# Fitting a nanobody to a charged and hydrophobic surface

How does a binder grip hydrophobic side chains that lie among charged ones? This site on the target, UPF0102 protein SAMN06265361_102114 from Thermoactinomycetaceae, mixes leucine and isoleucine with arginine, lysine and acidic residues across a helix, a loop and a strand. A partner has to cover the nonpolar parts while leaving the charges either paired or in water.

Target sequence: MNRDRRQTVGRIGEEAAARLLMKKGYRILDRNWRSKLGEIDIVASQGELLVIVEVRTTTGNHFGAGMESVDYRKQQKVRRLATQYAQMHHRLGCPQRIDVMSVLLSRDLTPVRIDHIEGAF

Starting nanobody: QWQLVESGGGLVQAGGSLRLSCTASGFILSEMINGWYRQTAGNEREWVAFILTSGSTAYADSVKGRFTISRDNAKNTVYLQMNSLKPEDTAVYYCATHEVTPGGSNSYWGQGTPVTVSS

Structure prediction before any mutation:
């Protein structure tokens, strides 16, 4: 898979994840939020709850592909980014949760399945 | 009740152009992921282009620079402008739209419009 296709797959997956969050009643606060530490895919809220969402997108017809394989280093990076986001946006006193959304696309890039794992780490 | 009505297919000489249209009723296309796909006999259907709810677009490598997807929200219609057509572009072209639901997704397909590109 070349670089342009990986970027397209990622953009479709993030779009699908953001739409599902909205349908579930979350408010999207930011997308692709960047700092010198890295990037958060989606920041959302549900009432006072600040939700940091890592989106993992894969292609294929294989169940389980792309699921929950967020390694320890990535988990720590996301935790640091979540704290940084909350600090910069005056939400350190708010409860926080980190979710993983695993998006499966078919080989023709049709959305097939989204698994939303609340409190993944 | 919903409909996706495709039009604009036909016969064209290599190097020529066609514009496909897909008009929706029962959906608001700007709130969904819209795409064009194509299928040749004996092969799997392949995606050609997407337009996202944001208006951002993406294309298969085989059509990049030659095809353009667009959406007219007022007409609830998505288009595929196909330029510099090649015999390899011969296929039945399908309009599709996709929505995500809790725990899944729904996909809605047009009936297809044939495109033949002669050498």
């Amino acid at each position: 898979m070349n670089r342009d296709r990986r970027q397209t797959v990622g953009r479709i997956g993030e779009e699908a994840a953001a739409r599902l969050l909205m349908k579930k009643g979350y408010r999207i606060l930011d997308r692709n939020w960047r700092s010198k530490l890295g990037e958060i895919d989606i920041v959302a809220s549900q009432g006072e709850l600040l939700v940091i969402v890592e989106v993992r997108t894969t292609t294929g017809n294989h169940f389980g592909a792309g699921m929950e394989s967020v390694d320890y280093r990535k988990q720590q990076k996301v935790r640091r980014l979540a704290t940084q986001y909350a600090q910069m946006h005056h939400r350190l006193g708010c409860p926080q949760r980190i979710d993983v959304m695993s998006v499966l696309l078919s080989r023709d890039l049709t959305p097939v399945r989204i698994d939303h794992i609340e409190g993944a780490f | 009740q919903w409909q996706l009505v495709e039009s604009g297919g036909g016969l064209v000489q290599a190097g020529g152009s066609l514009r496909l249209s897909c008009t929706a009723s029962g959906f608001i296309l700007s709130e969904m992921i819209n795409g064009w796909y194509r299928q040749t006999a004996g092969n799997e259907r392949e995606w050609v282009a997407f337009i996202l709810t944001s208006g951002s677009t993406a294309y298969a490598d085989s059509v990049k620079g030659r095809f353009t997807i667009s959406r007219d929200n007022a007409k609830n219609t998505v288009y595929l402008q196909m330029n510099s057509l090649k015999p390899e572009d011969t296929a039945v072209y399908y309009c599709a739209t996709h929505e995500v639901t809790p725990g899944g997704s729904n996909s809605y397909w047009g009936q297809g419009t044939p495109v033949t590109v002669s050498s």

The structures and binding outcomes here all come from a computer model, not from measurements. Each variant is built from, and compared with, the best design so far, called the reference. Residues belong to the nanobody unless marked as the target's.

## 1. What do L52Y and H98Y do?

They are predicted to impair binding severely. In the reference, L52 of CDR2 rests against target E15, and H98 of CDR3 against target T110 and P111. The tyrosines may be too bulky, but the model cannot place this variant reliably, so their contacts are unknown.

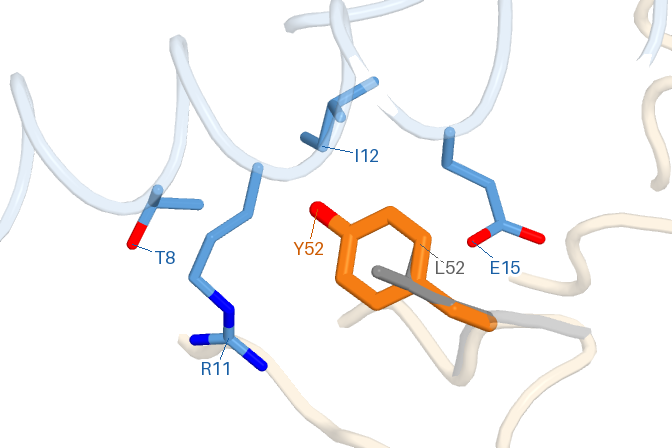
L52Y overlaid on the reference pose near target T8, R11, I12 and E15, with the old side chain gray, the new orange and the target's residues blue. Dashes in these pictures mark polar contacts in a single prediction; the discussion ignores those that don't recur across predictions.

## 2. How do T57I and S105G fare?

Computed binding goes down sharply, leaving no dependable pose. Beforehand, the backbone of T57 in CDR2 hydrogen-bonds to target R11, and S105 in CDR3 to the backbone of target P111 and V112. Glycine removes a hydroxyl and may loosen the loop, though T57I could also contribute.

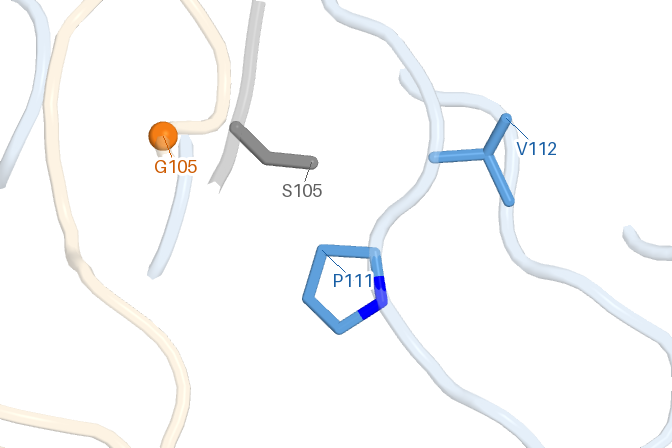
S105G overlaid on the reference pose, with target P111 and V112.

## 3. What about A58Y with S105G?

This is a large predicted loss, again without a trustworthy pose. A58 in CDR2 originally touches target T8. Since S105G recurs, suspicion falls on it, but it is never tested alone.

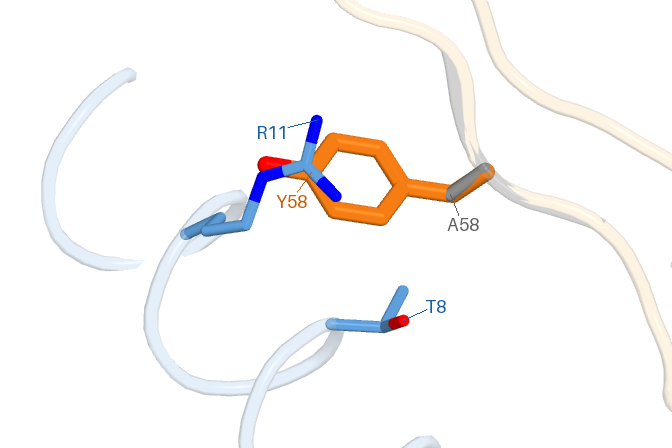
A58Y overlaid on the reference pose, with target T8 and R11.

## 4. Where do F50I and T53H lead?

Computed binding stays about level, and the reference stands. In CDR2, I50 keeps the ring's contact with target L109 but misses target I12. H53 lies against target E15 and R19, without threonine's hydrogen bonds to the glutamate. A new bond from the S54 backbone to target E15 may help offset these and other losses.

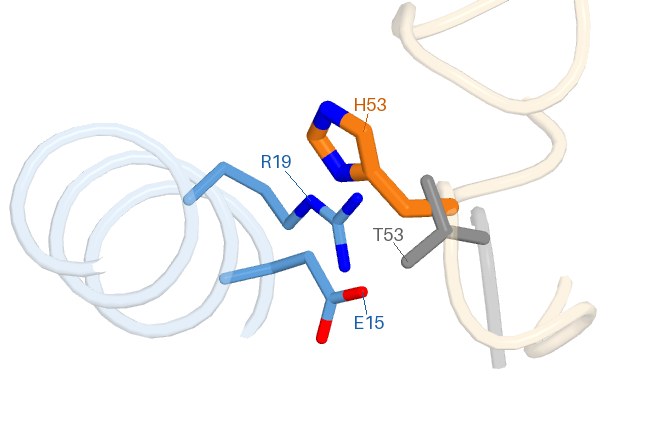
T53H beside target E15 and R19.

## 5. What follows from F50Y and S56K?

By the model, this variant is less likely to bind, and its placement is uncertain. Both changes are in CDR2, where F50 covers target I12 and L109 and S56 grazes target R11. A hydroxyl could be costly on that hydrophobic patch, as could a lysine near arginine.

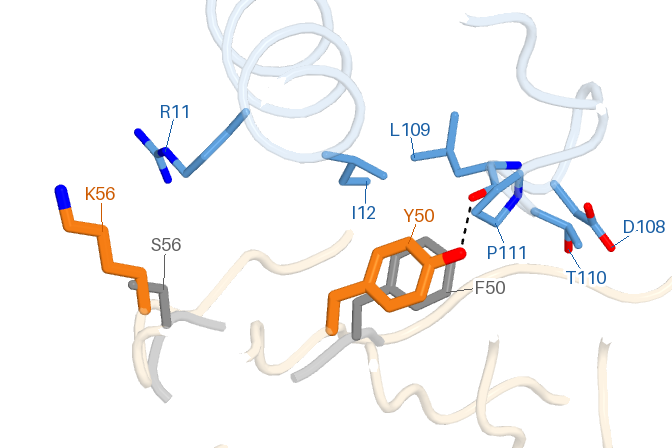
F50Y and S56K with target R11, I12 and D108 through P111.

## 6. How does the model respond to S54T and S107G?

It predicts a loss and settles on no reliable pose. In the reference, S54 of CDR2 only brushes target E15, as S107 of CDR3 does target T110 and P111. Such faint contacts do not explain the result.

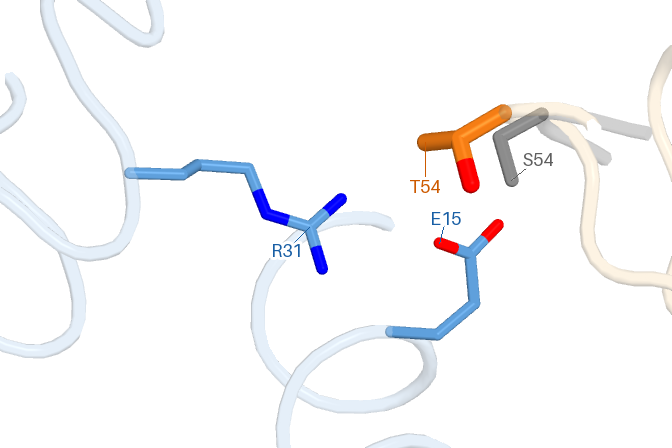
S54T with target E15 and R31.

## 7. What does A58L do alone?

Computed binding goes up greatly, making this the new reference. Alanine at this CDR2 position reaches only target T8, whereas leucine also reaches target R11 and I12. The added nonpolar packing against the helix apparently outweighs the lost backbone hydrogen bond from T57 to target R11.

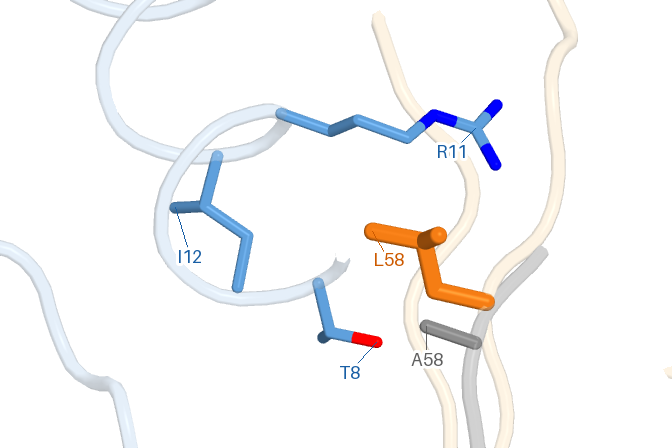
A58L beside target T8, R11 and I12.

## 8. How does S54Y compare?

Predicted binding hardly moves, so the change is not kept. Serine barely reaches target E15, and tyrosine finds no lasting partner. Elsewhere, I33 gains target A16 while other contacts slip, including that of L58 with target T8. A large ring seems to offer little without a surface to cover.

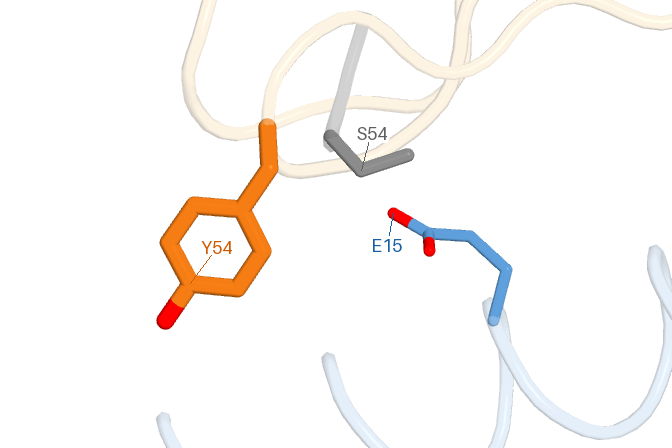
S54Y with target E15.

## 9. What happens with H98T and S105E?

The nanobody becomes far less likely to bind, by the model, which cannot position it with confidence. In CDR3, threonine may fail to replace histidine's packing against target T110 and P111. Glutamate may bring an unpaired charge to where S105 hydrogen-bonds to the backbone of target V112.

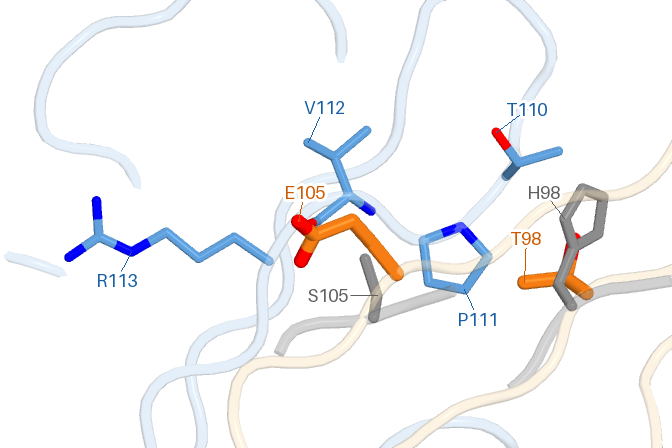
S105E and H98T with target T110, P111, V112 and R113.

## 10. What comes of E31W and T57W?

The pair is predicted to impair binding. W31 in CDR1 keeps a backbone hydrogen bond to target R19 and adds packing there, while W57 in CDR2 trades a glancing contact with target R11 for nothing steady. New polar contacts appear, but K64 loses its salt bridge to target D4 and S105 its bond to target V112. This mixed exchange gives no clear cause.

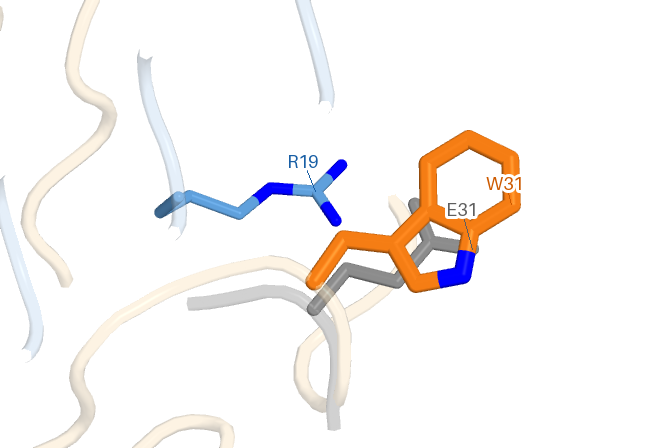
E31W beside target R19.

## 11. How do E99D and P102I affect binding?

The prediction is essentially unchanged, and the reference stays. In CDR3, the shorter acid preserves the salt bridge with target K23. I102 retains proline's contact with target K24 but not with target L20. Elsewhere, a new salt bridge from E44 to target R107 may balance S105's lost bond to target V112.

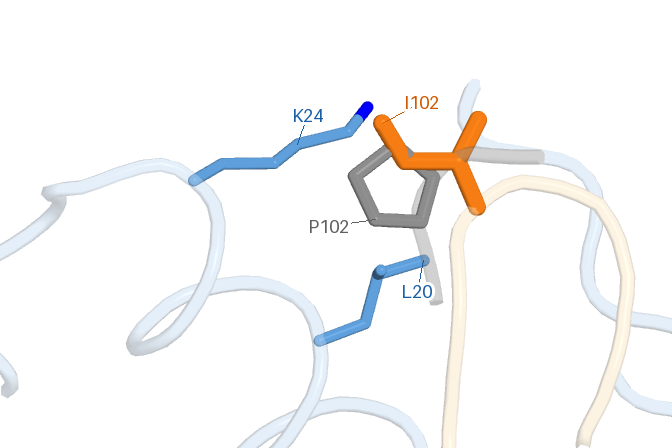
P102I with target L20 and K24.

## 12. What is the effect of I33F?

Computed binding goes down. Isoleucine at this CDR1 position touches target E15, and phenylalanine adds target A16, so the contacts alone do not explain the loss. Perhaps the rigid ring fits awkwardly: touching more residues need not mean fitting better.

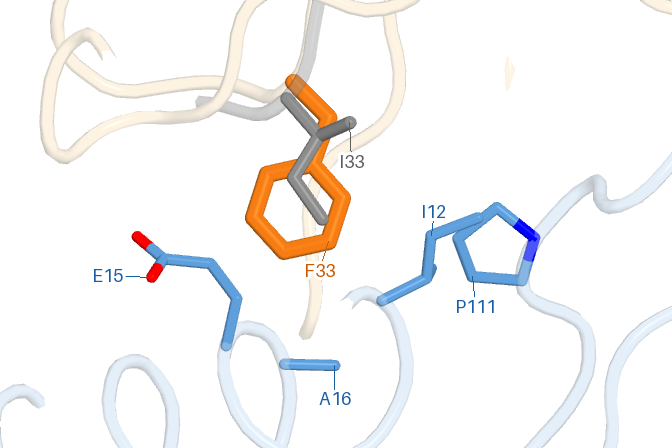
I33F with target I12, E15, A16 and P111.

## 13. What do V100I and P102I do together?

They are predicted to improve binding, and both join the reference. In CDR3, I100 keeps valine's packing against target A16, L20 and I114 and adds target R19. I102 adds target K23 to proline's partners, target L20 and K24.

Target K23 loses its salt bridge with E99 and its hydrogen bond to the backbone at position 100, and S105 loses its bond to target V112. Covering the nonpolar stems of arginine and lysine plausibly repays that cost, although neither change is tested alone.

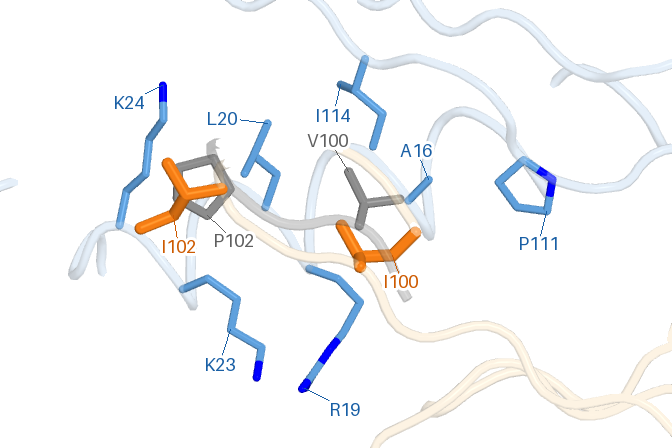
V100I and P102I with target A16, R19, L20, K23, K24, P111 and I114.

## 14. How do H98R and I100L turn out?

They bring a large predicted loss, with no credible pose. In CDR3, arginine may disrupt the fit of H98 against target T110 and P111. Leucine branches differently from isoleucine and may sit poorly among target A16, R19, L20 and I114. Either could be responsible.

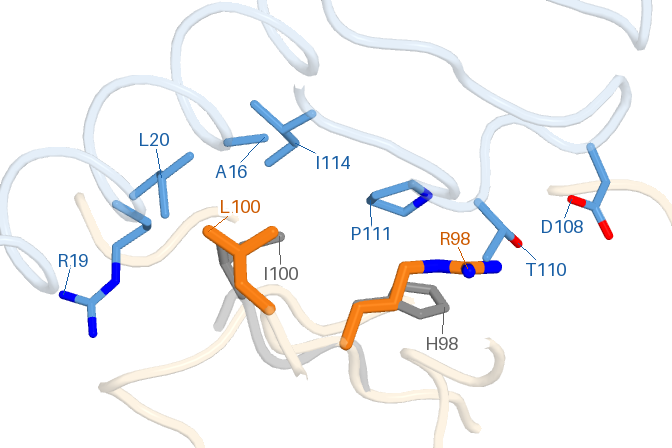
I100L and H98R overlaid on the reference pose, with target A16, R19, L20, D108, T110, P111 and I114.

## 15. Where do T101N and S105I take the design?

Computed binding goes up, and both CDR3 changes are carried forward. S105 touches target P111 and hydrogen-bonds to its backbone, whereas I105 lies along target P111, V112, R113 and I114, the last of which I100 releases. N101 only skims target L20, as threonine does, and now target K23 too. Broader packing on the strand is the likelier explanation, but the two changes are not separated.

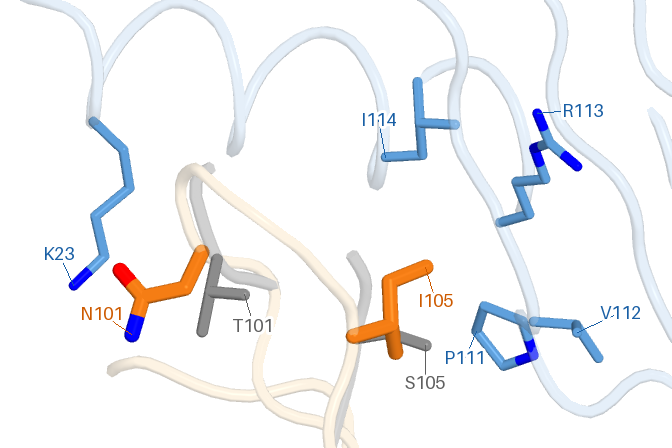
S105I and T101N with target K23, P111, V112, R113 and I114.

## 16. What about I102L?

The model finds binding about equally likely, so isoleucine stays. Both isomers rest against target K23 and K24, whose flexible side chains may accommodate either shape at this CDR3 position.

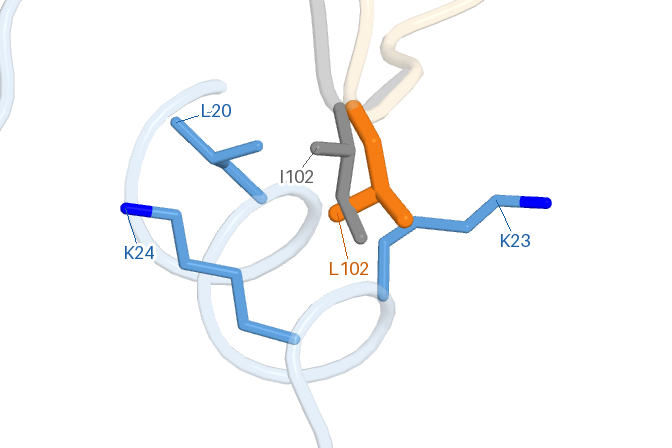
I102L with target L20, K23 and K24.

## 17. What results from L52K and I100V?

Computed binding falls steeply. In CDR2, K52 loses leucine's contact with target E15 and forms no lasting replacement, despite the opposite charges. In CDR3, residue 100 leaves target A16, R19 and L20 for target T83, suggesting a shifted pose. Valine occupies the usual site in earlier references, so L52K may drive the shift.

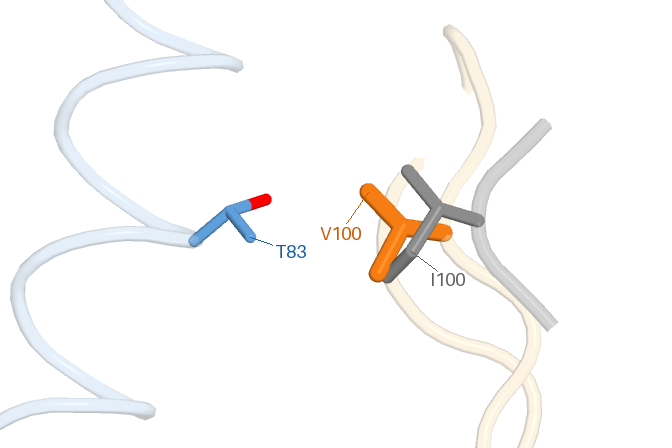
I100V near target T83, with the reference nanobody overlaid on the variant's pose.

## What this target wants from a binder

Variant 15 is the best overall. It carries A58L, V100I, T101N, P102I and I105 in place of serine (S105I), has a confidently modelled interface, and is predicted to bind far better than the start.

Final nanobody: QWQLVESGGGLVQAGGSLRLSCTASGFILSEMINGWYRQTAGNEREWVAFILTSGSTLYADSVKGRFTISRDNAKNTVYLQMNSLKPEDTAVYYCATHEINIGGINSYWGQGTPVTVSS

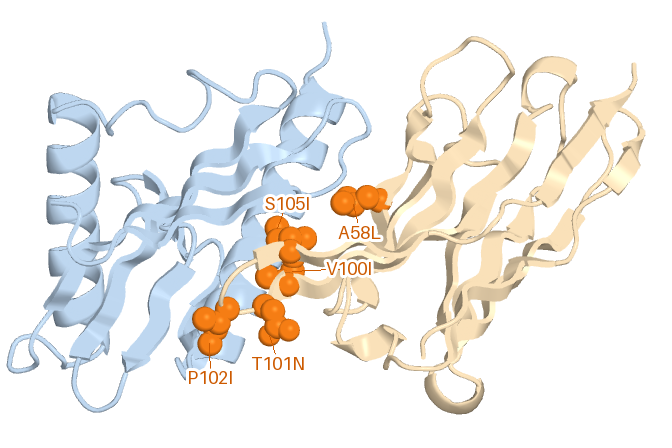
The final complex, with the target pale blue, the nanobody pale orange and side chains that differ from the start as orange spheres.

The predictions favor branched, nonpolar side chains: L58, I100 and I102 along the target's helix, and I105 on its strand. These cover hydrophobic residues and probably the stems of charged ones. Only the gain from L58 is isolated, and position 102 accepts leucine too.

They also favor keeping the surrounding contacts. Framework Y37 and W47, together with F50 and H98, set rings against the target's loop from D108 to P111. L52 packs against target E15 while the small, polar T53 and S54 hydrogen-bond to it. Salt bridges link E31 to target R19 and R45 to target D108.

The predictions give no reason to add aromatic bulk, since every variant with a new aromatic ring is level or worse. They also caution against replacing L52 or H98, or putting glycine or glutamate at 105, though that evidence comes entirely from paired changes.